The starting design is a nanobody (VHH) of 125 residues, set against a universal stress protein or one domain of it. How it sits is an open question, since the model cannot place it on the target with confidence. Every structure and every change in binding described here is a computer prediction, and none has been measured.

Target sequence: MYQRILVPVDDSETSHRALDEAIKFAQDQRAKVRLISVVDLAQFSWGGTEFLDTADLQASLRDAGRKTLQEAQARLKALAVEAETQLVETWGGRVANLIVQEAASWQADIIVMGTHGWSGLDHLILGSVAEGVVRISDVPILMIRSRR

Starting nanobody sequence: QVQLVESGGGVVQTGDSLMLSCTVSGHLSNFSILGWFRQTPRKQREFVAAIFWGGPIGIYGNSVKGRFTVSRDNAKNMVYLRMNSLKPEDTAVYFCAVNPGSLLGGFSEPDYDYWGQGTQVTVSS

This is the structural model for those sequences.
Amino acid sequence: MYQRILVPVDDSETSHRALDEAIKFAQDQRAKVRLISVVDLAQFSWGGTEFLDTADLQASLRDAGRKTLQEAQARLKALAVEAETQLVETWGGRVANLIVQEAASWQADIIVMGTHGWSGLDHLILGSVAEGVVRISDVPILMIRSRR
Amino acid sequence: QVQLVESGGGVVQTGDSLMLSCTVSGHLSNFSILGWFRQTPRKQREFVAAIFWGGPIGIYGNSVKGRFTVSRDNAKNMVYLRMNSLKPEDTAVYFCAVNPGSLLGGFSEPDYDYWGQGTQVTVSS
């Protein structure tokens, strides 16, 4: 039924729970998984650009994204679920759009994701990325919320 | 909820080295940013150094580049500041701080949600 599962990850608790459900789903469906992490490389000027090395900051952000993907992939491998990874870089683009674009380009059948990112706005039913994906996705979405 | 405790401060002489430690309690993501700041009585709090929890690359203020090194040990939940070639103007209370995670997180003071109590470093001439 579902053979190609896209899983956005951001190292949040909700993302970890979404990954847990994605593993169960992939095992049941014998599906392929693609893990993505979205990093925004737009200029980060914090207090003054003259003391920040923008290139080092961008490299550090890429490294954090890669580490997140590697850890998630290792977790799937430990449970015999094969996954490919993709670091998605943007320069201020909307994260929800990038997730949906990756789903389309990879021909995902379903997106499995958390309702909130790592910082979460706990008073909302959905975080802004999850809400955006719901608005524009052409494929089914499995939403996983944090336990309350 | 993140709690931070600095240690390693003390009195040293000009030219000495000192290493500060910050013990972190609570959960951090790879995108969390740990920073070191310092405060003297007559000046605004100054950015010293920062590092992503998920990466090895330190980011430094101009006054300390080449002399200070920030690092972290995820397994021990520790962040370090190694201060070499200390000068009297490095005398300050040093604070460890965490921005728990923001793709737009800053290294300036307002973006850090959690702060330690500080540790005094005094450099005698």

Residues are numbered sequentially along each chain, with no antibody numbering scheme. Each mutant is made from the current lead, meaning the best design so far, and is compared with it.

## Mutant 1: L104V

The binder's L104 lies in CDR3 and, with the pose unsettled, has no partner that can be named. Would shortening it with L104V hurt predicted binding?

Result: No, it likely has no real effect. The valine version is no easier to place on the target. Exchanging one hydrophobic side chain for a smaller one apparently supplies no anchor, and the starting design remains the current lead.

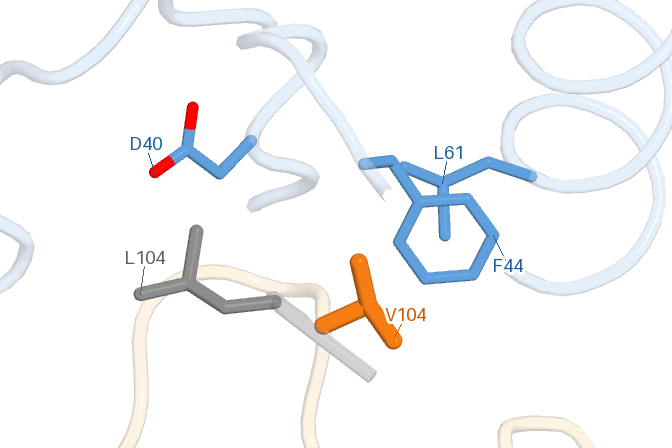
L104V near target D40, F44 and L61, with the old binder laid onto the new pose; in all close-ups the old side chain is gray, the new one orange and target residues blue. Here and below, any dashes link polar atoms that lie close in one sampled model; the text follows the consensus of the predictions, so the two can differ.

## Mutant 2: N99R

The binder's N99, also in CDR3, likewise has no reliable contacts to begin with. Which direction does predicted binding move with N99R?

Result: Upward. R99 packs against target W46 and hydrogen-bonds to the backbone of target S45. Arginine is long enough to lie along an aromatic ring while its tip donates hydrogen bonds, a combination that probably gives the binder a foothold on this strand. N99R is carried forward in the new lead.

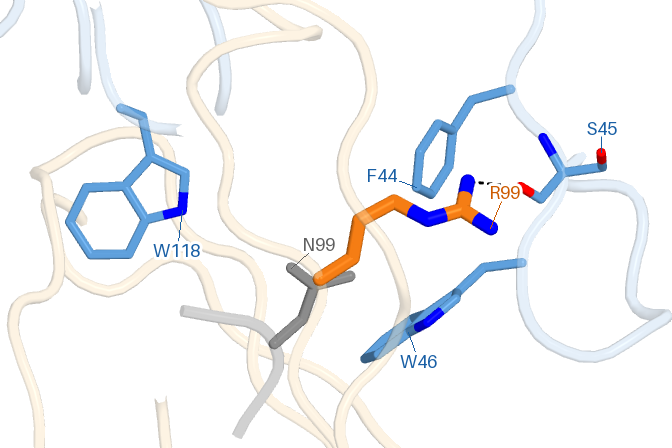
N99R with target F44, S45, W46 and W118.

## Mutant 3: P100V

Next along CDR3, the binder's P100 rests against target W118. Does P100V raise, lower or preserve computed binding?

Result: It lowers it, and the model is no longer sure where the binder sits. Valine frees the backbone from proline's ring but adds a branched side chain close to the main chain, which this part of the loop may accommodate poorly. The lead keeps its proline.

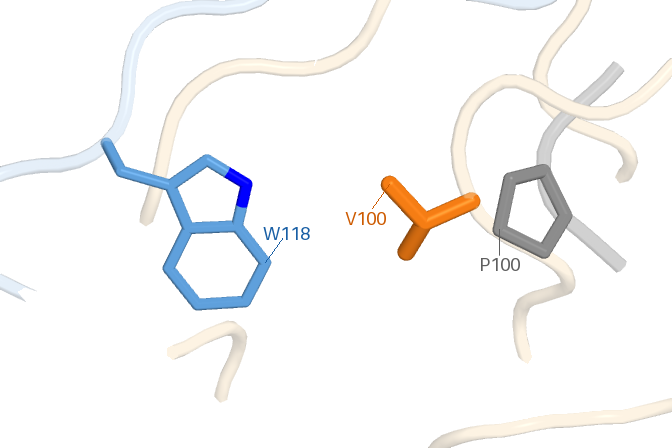
P100V with target W118.

## Mutant 4: S108G

The binder's S108, in CDR3, only grazes target V129. Is predicted binding preserved in the S108G variant?

Result: Yes, essentially preserved. G108 brushes target G127, S128 and V129. Elsewhere, binder F47 gains packing on target W46, binder L104 on target D40, and binder E109 on target H116. These additions bring no net benefit, and the contacts do not show why. The mutation is set aside.

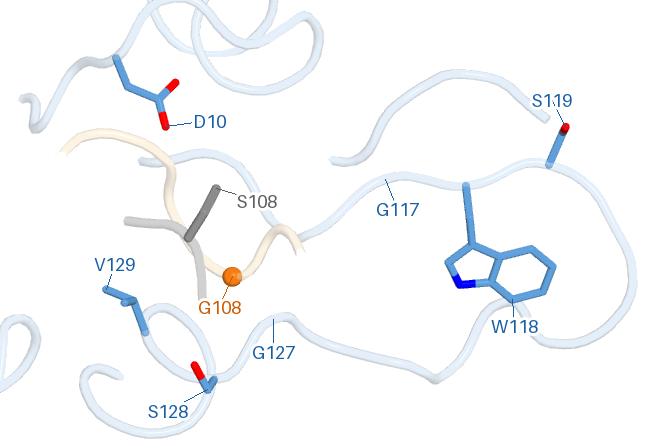
S108G with nearby target residues, including G127, S128 and V129.

## Mutant 5: G106D

In CDR3, the binder's G106 makes a backbone-to-backbone hydrogen bond with target V38. Would you expect G106D to loosen the binder's hold?

Result: No, the predicted hold is about the same. The pose shifts, however, and D106 finds no lasting partner. Binder S102 and the backbones of L103 and L104 now hydrogen-bond to target D10, while binder S29 and P100 come away from target W118. The gains and losses plausibly cancel, and the lead is unchanged.

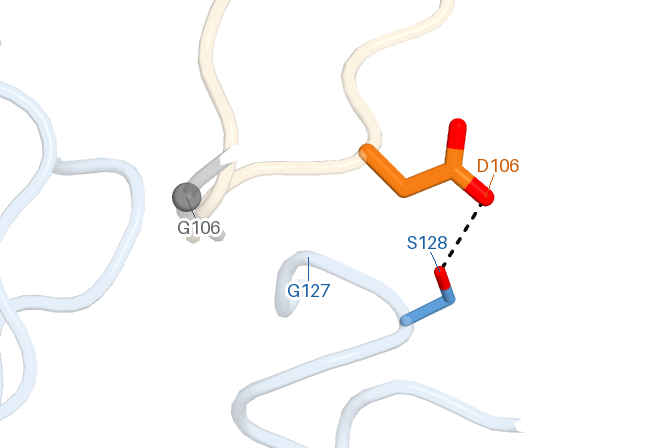
G106D with target G127 and S128, the old binder laid onto the new pose.

## Mutant 6: E109Q

The binder's E109, in CDR3, hydrogen-bonds to target S128. Is removing its charge with E109Q likely to hurt the interaction?

Result: No, the modelled interaction stays about the same. Q109 makes only glancing contact with target S45. Neither the negative charge nor the bond to S128 seems essential in this design. The lead retains glutamate.

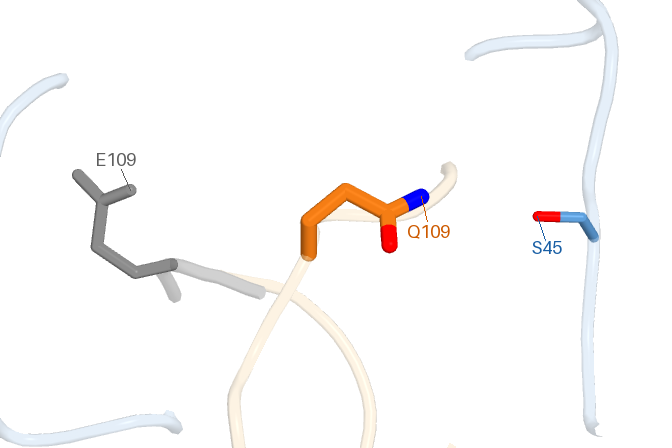
E109Q with target S45, the old binder laid onto the new pose.

## Mutant 7: D113Y

Near the end of CDR3, the binder's D113 hydrogen-bonds to target W46. Would D113Y hurt how the binder is predicted to stick?

Result: Yes, it is predicted to hurt. Y113 makes no consistent contact, and binder F37 loses its packing on target G47. A new hydrogen bond from binder S108 to target S128 does not make up the difference. Aspartate is a compact acceptor suited to tryptophan's ring NH, and the bulkier tyrosine probably cannot reproduce that geometry. D113 stays.

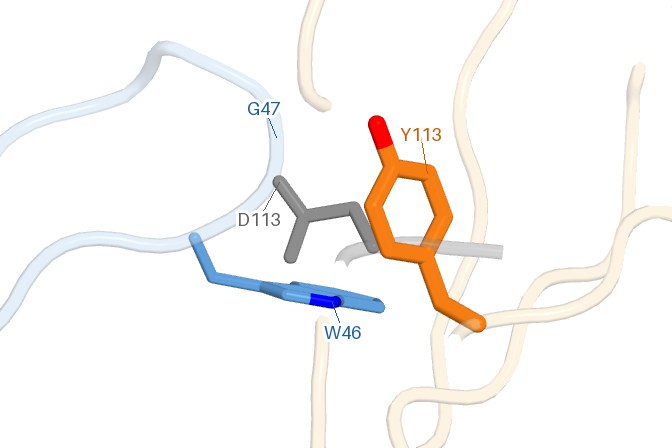
D113Y with target W46 and G47.

## Mutant 8: I57Q

The binder's I57, in CDR2, lightly touches S60 and D63 on a target helix. Which way does predicted binding move with I57Q?

Result: Nowhere; it stays about flat. Q57 skims the same residues, along with target D56. The position appears to lie at the rim of the interface, where a polar side chain serves about as well as a hydrophobic one. The lead does not change.

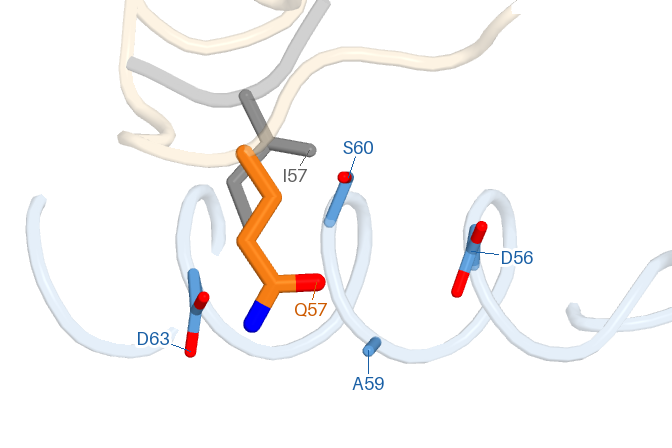
I57Q with target D56, A59, S60 and D63.

## Mutant 9: F31D

The binder's F31, in CDR1, packs against target V39, A64 and G65. Does F31D raise, lower or preserve modelled binding?

Result: It lowers it, and the pose becomes uncertain. The small nonpolar residues of this target patch offer a good seat for an aromatic ring. Aspartate would cover less of it and bring a charge that is costly to bury, which likely explains the loss. F31 is kept.

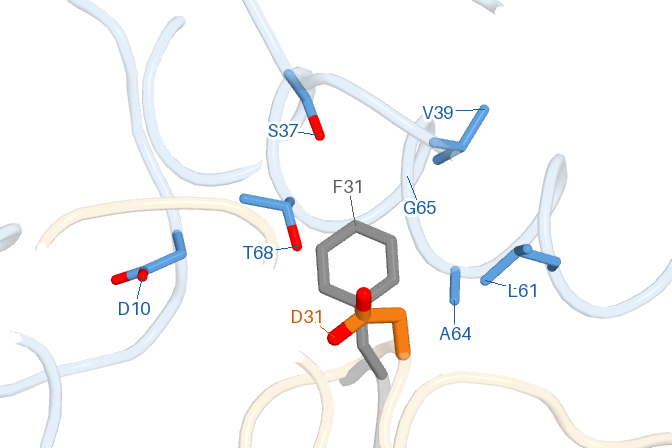
F31D with surrounding target residues, including V39, A64 and G65.

## Mutant 10: S29N

Also in CDR1, the binder's S29 lies against target D11 and W118. Is predicted binding preserved in the S29N variant?

Result: Preserved and improved. N29 keeps the same partners, but its neighbour, binder N30, now packs against target D11 and hydrogen-bonds to it. The benefit therefore looks indirect, with asparagine perhaps settling CDR1 so that the next residue can engage. The current lead becomes S29N/N99R.

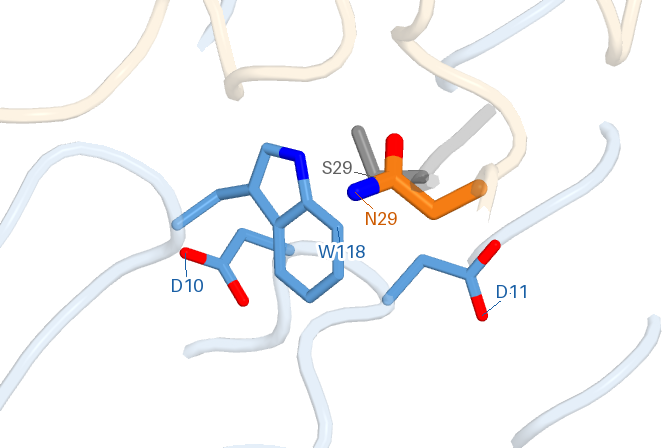
S29N with target D10, D11 and W118.

## Mutant 11: I33L

The binder's I33, in CDR1, sits against the rings of target F44 and W46. Would you expect I33L to loosen the hold?

Result: No, the computed hold is essentially unchanged. L33 packs against the same rings. This spot seems to accept a medium-sized hydrophobic side chain with either branching pattern. With nothing gained, isoleucine remains in the lead.

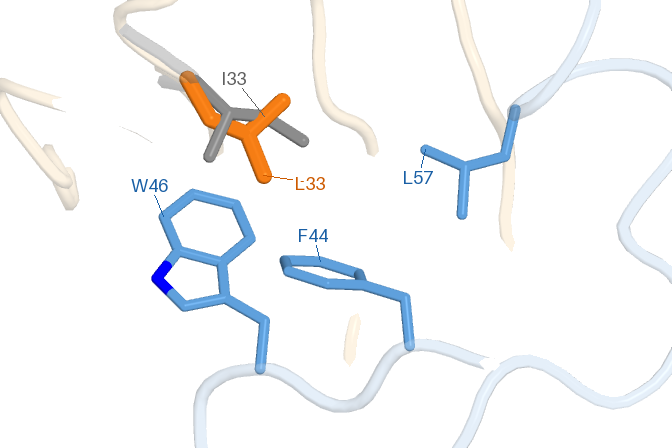
I33L with target F44, W46 and L57.

## Mutant 12: A50W

The binder's A50, in CDR2, also packs against target W46. Is A50W likely to hurt the interaction?

Result: Yes, it is predicted to hurt badly, and the model can no longer settle on a pose. Tryptophan can offer a broad packing surface, but only where there is room. If alanine's methyl group already reaches W46, a large ring probably takes the space that the target's own tryptophan needs. The lead keeps A50.

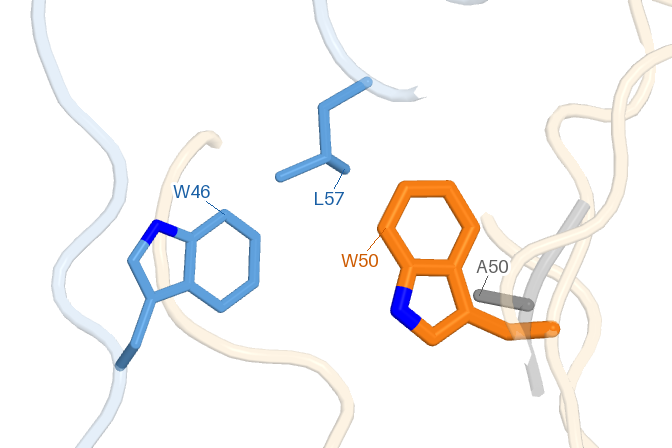
A50W with target W46 and L57.

## Mutant 13: N30D

In CDR1, the binder's N30 hydrogen-bonds to target D11, T68 and E71, with a further bond to D11 from its backbone. It also packs against target D11 and K67. Would N30D hurt predicted binding?

Result: Yes, severely, and no dependable pose remains. Aspartate has nearly the shape of asparagine, but it lacks the amide's hydrogen-bond donor and would place a negative charge beside acidic D11 and E71. Lost bonds and repulsion are the likely causes. The mutation is dropped.

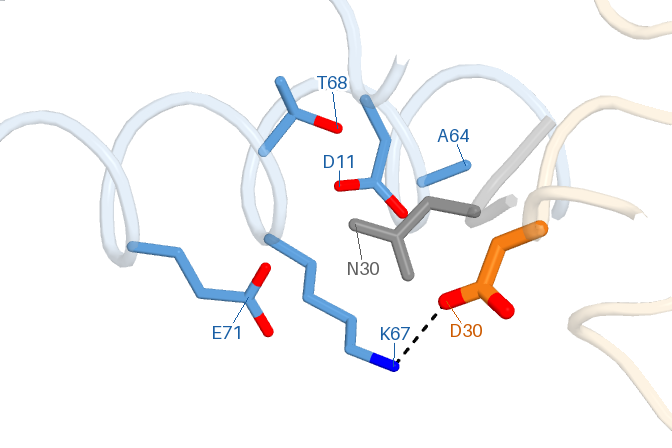
N30D with target D11, A64, K67, T68 and E71.

## Mutant 14: S102N

The binder's S102, in CDR3, has no persistent contact with the target. Which direction does modelled binding move with S102N?

Result: It stays roughly level. N102 just reaches target D10 and H116, while binder L104 gains packing on target P8 and a backbone hydrogen bond to target D10. The contacts leave the lack of improvement unexplained, though either small polar residue seems acceptable here. The lead is unchanged.

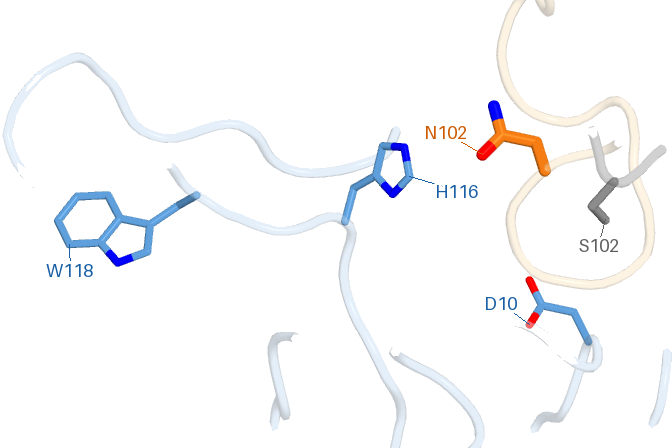
S102N with target D10, H116 and W118.

## Mutant 15: N30K

The lead's N30 hydrogen-bonds to target D11, T68 and E71 and lies against target D11 and K67. Does a positive charge here, through N30K, raise, lower or preserve predicted binding?

Result: It lowers it sharply. K30 forms salt bridges with D11 and E71 and keeps both the packing and the backbone bond to D11, but the bond to T68 disappears. Lysine's length, or its nearness to target K67, may also count against it. Since both charges fare badly, the site probably depends on the precise fit of a short, neutral amide. N30 stays.

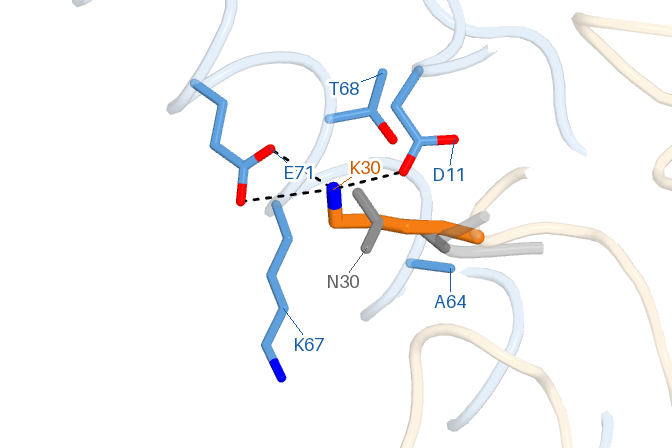
N30K with target D11, A64, K67, T68 and E71.

## Mutant 16: P100G

In the current lead, the backbone of the binder's CDR3 residue P100 hydrogen-bonds to target W118. Is predicted binding preserved in the P100G variant?

Result: Preserved and greatly improved. G100 itself has no stable target contact. Binder H27 and N29 leave target W118, and binder I33 leaves target F44. In exchange, binder R99 packs against target F44, binder F52 meets target A64, and the backbone of binder F107 hydrogen-bonds to target D10.

Valine lowered predicted binding in an earlier lead, so simply removing proline is unlikely to be the explanation. Glycine can adopt backbone angles that neither proline nor valine allows, and it probably lets CDR3 take a better-fitting shape. P100G is carried forward.

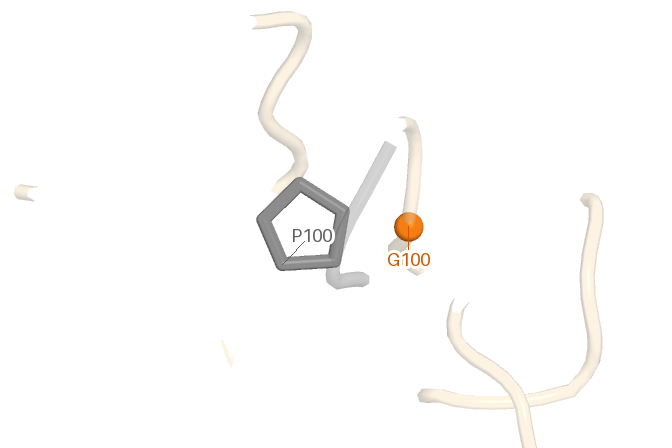
P100G with the old binder laid onto the new pose and no target residue close enough to be drawn.

## The final design

The best design overall is S29N/N99R/P100G. It is predicted to bind far better than the starting nanobody, and its interface is modelled with confidence.

Final nanobody sequence: QVQLVESGGGVVQTGDSLMLSCTVSGHLNNFSILGWFRQTPRKQREFVAAIFWGGPIGIYGNSVKGRFTVSRDNAKNMVYLRMNSLKPEDTAVYFCAVRGGSLLGGFSEPDYDYWGQGTQVTVSS

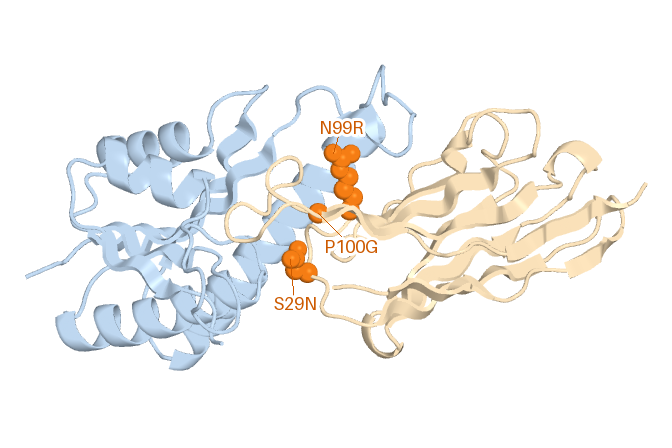
The whole final complex, with the target pale blue, the binder pale orange and the side chains that differ from the start as orange spheres.

## What this target wants from a binder

The predictions favor a close fit around target W46. Binder I33, F37, A97 and R99 pack against it, and binder D113 hydrogen-bonds to it. Arginine suits position 99, where it also reaches target F44 and the backbone of S45. Position 33 accepts isoleucine or leucine, position 113 prefers aspartate to tyrosine, and position 50 appears to need a small side chain.

In CDR1, they favor asparagine at both 29 and 30, with N30 linking target D11, T68 and E71. Position 31 suits a hydrophobic ring, set between target V39 and the helix bearing L61, A64 and G65. Binder F52 covers more of that helix, though it is never varied.

In CDR3, they favor glycine at 100, apparently for its backbone freedom. In the final pose, binder F107 packs against target P8, V9, D10, V95 and V129, while binder S108 hydrogen-bonds to target D10, S12 and H116. F107 is untested, and the tolerance seen at 57, 102, 104, 106, 108 and 109 comes from earlier leads, so it may not carry over.

The changes the predictions disfavor are either charge at 30, an acid at 31, bulky rings at 50 or 113, and valine at 100.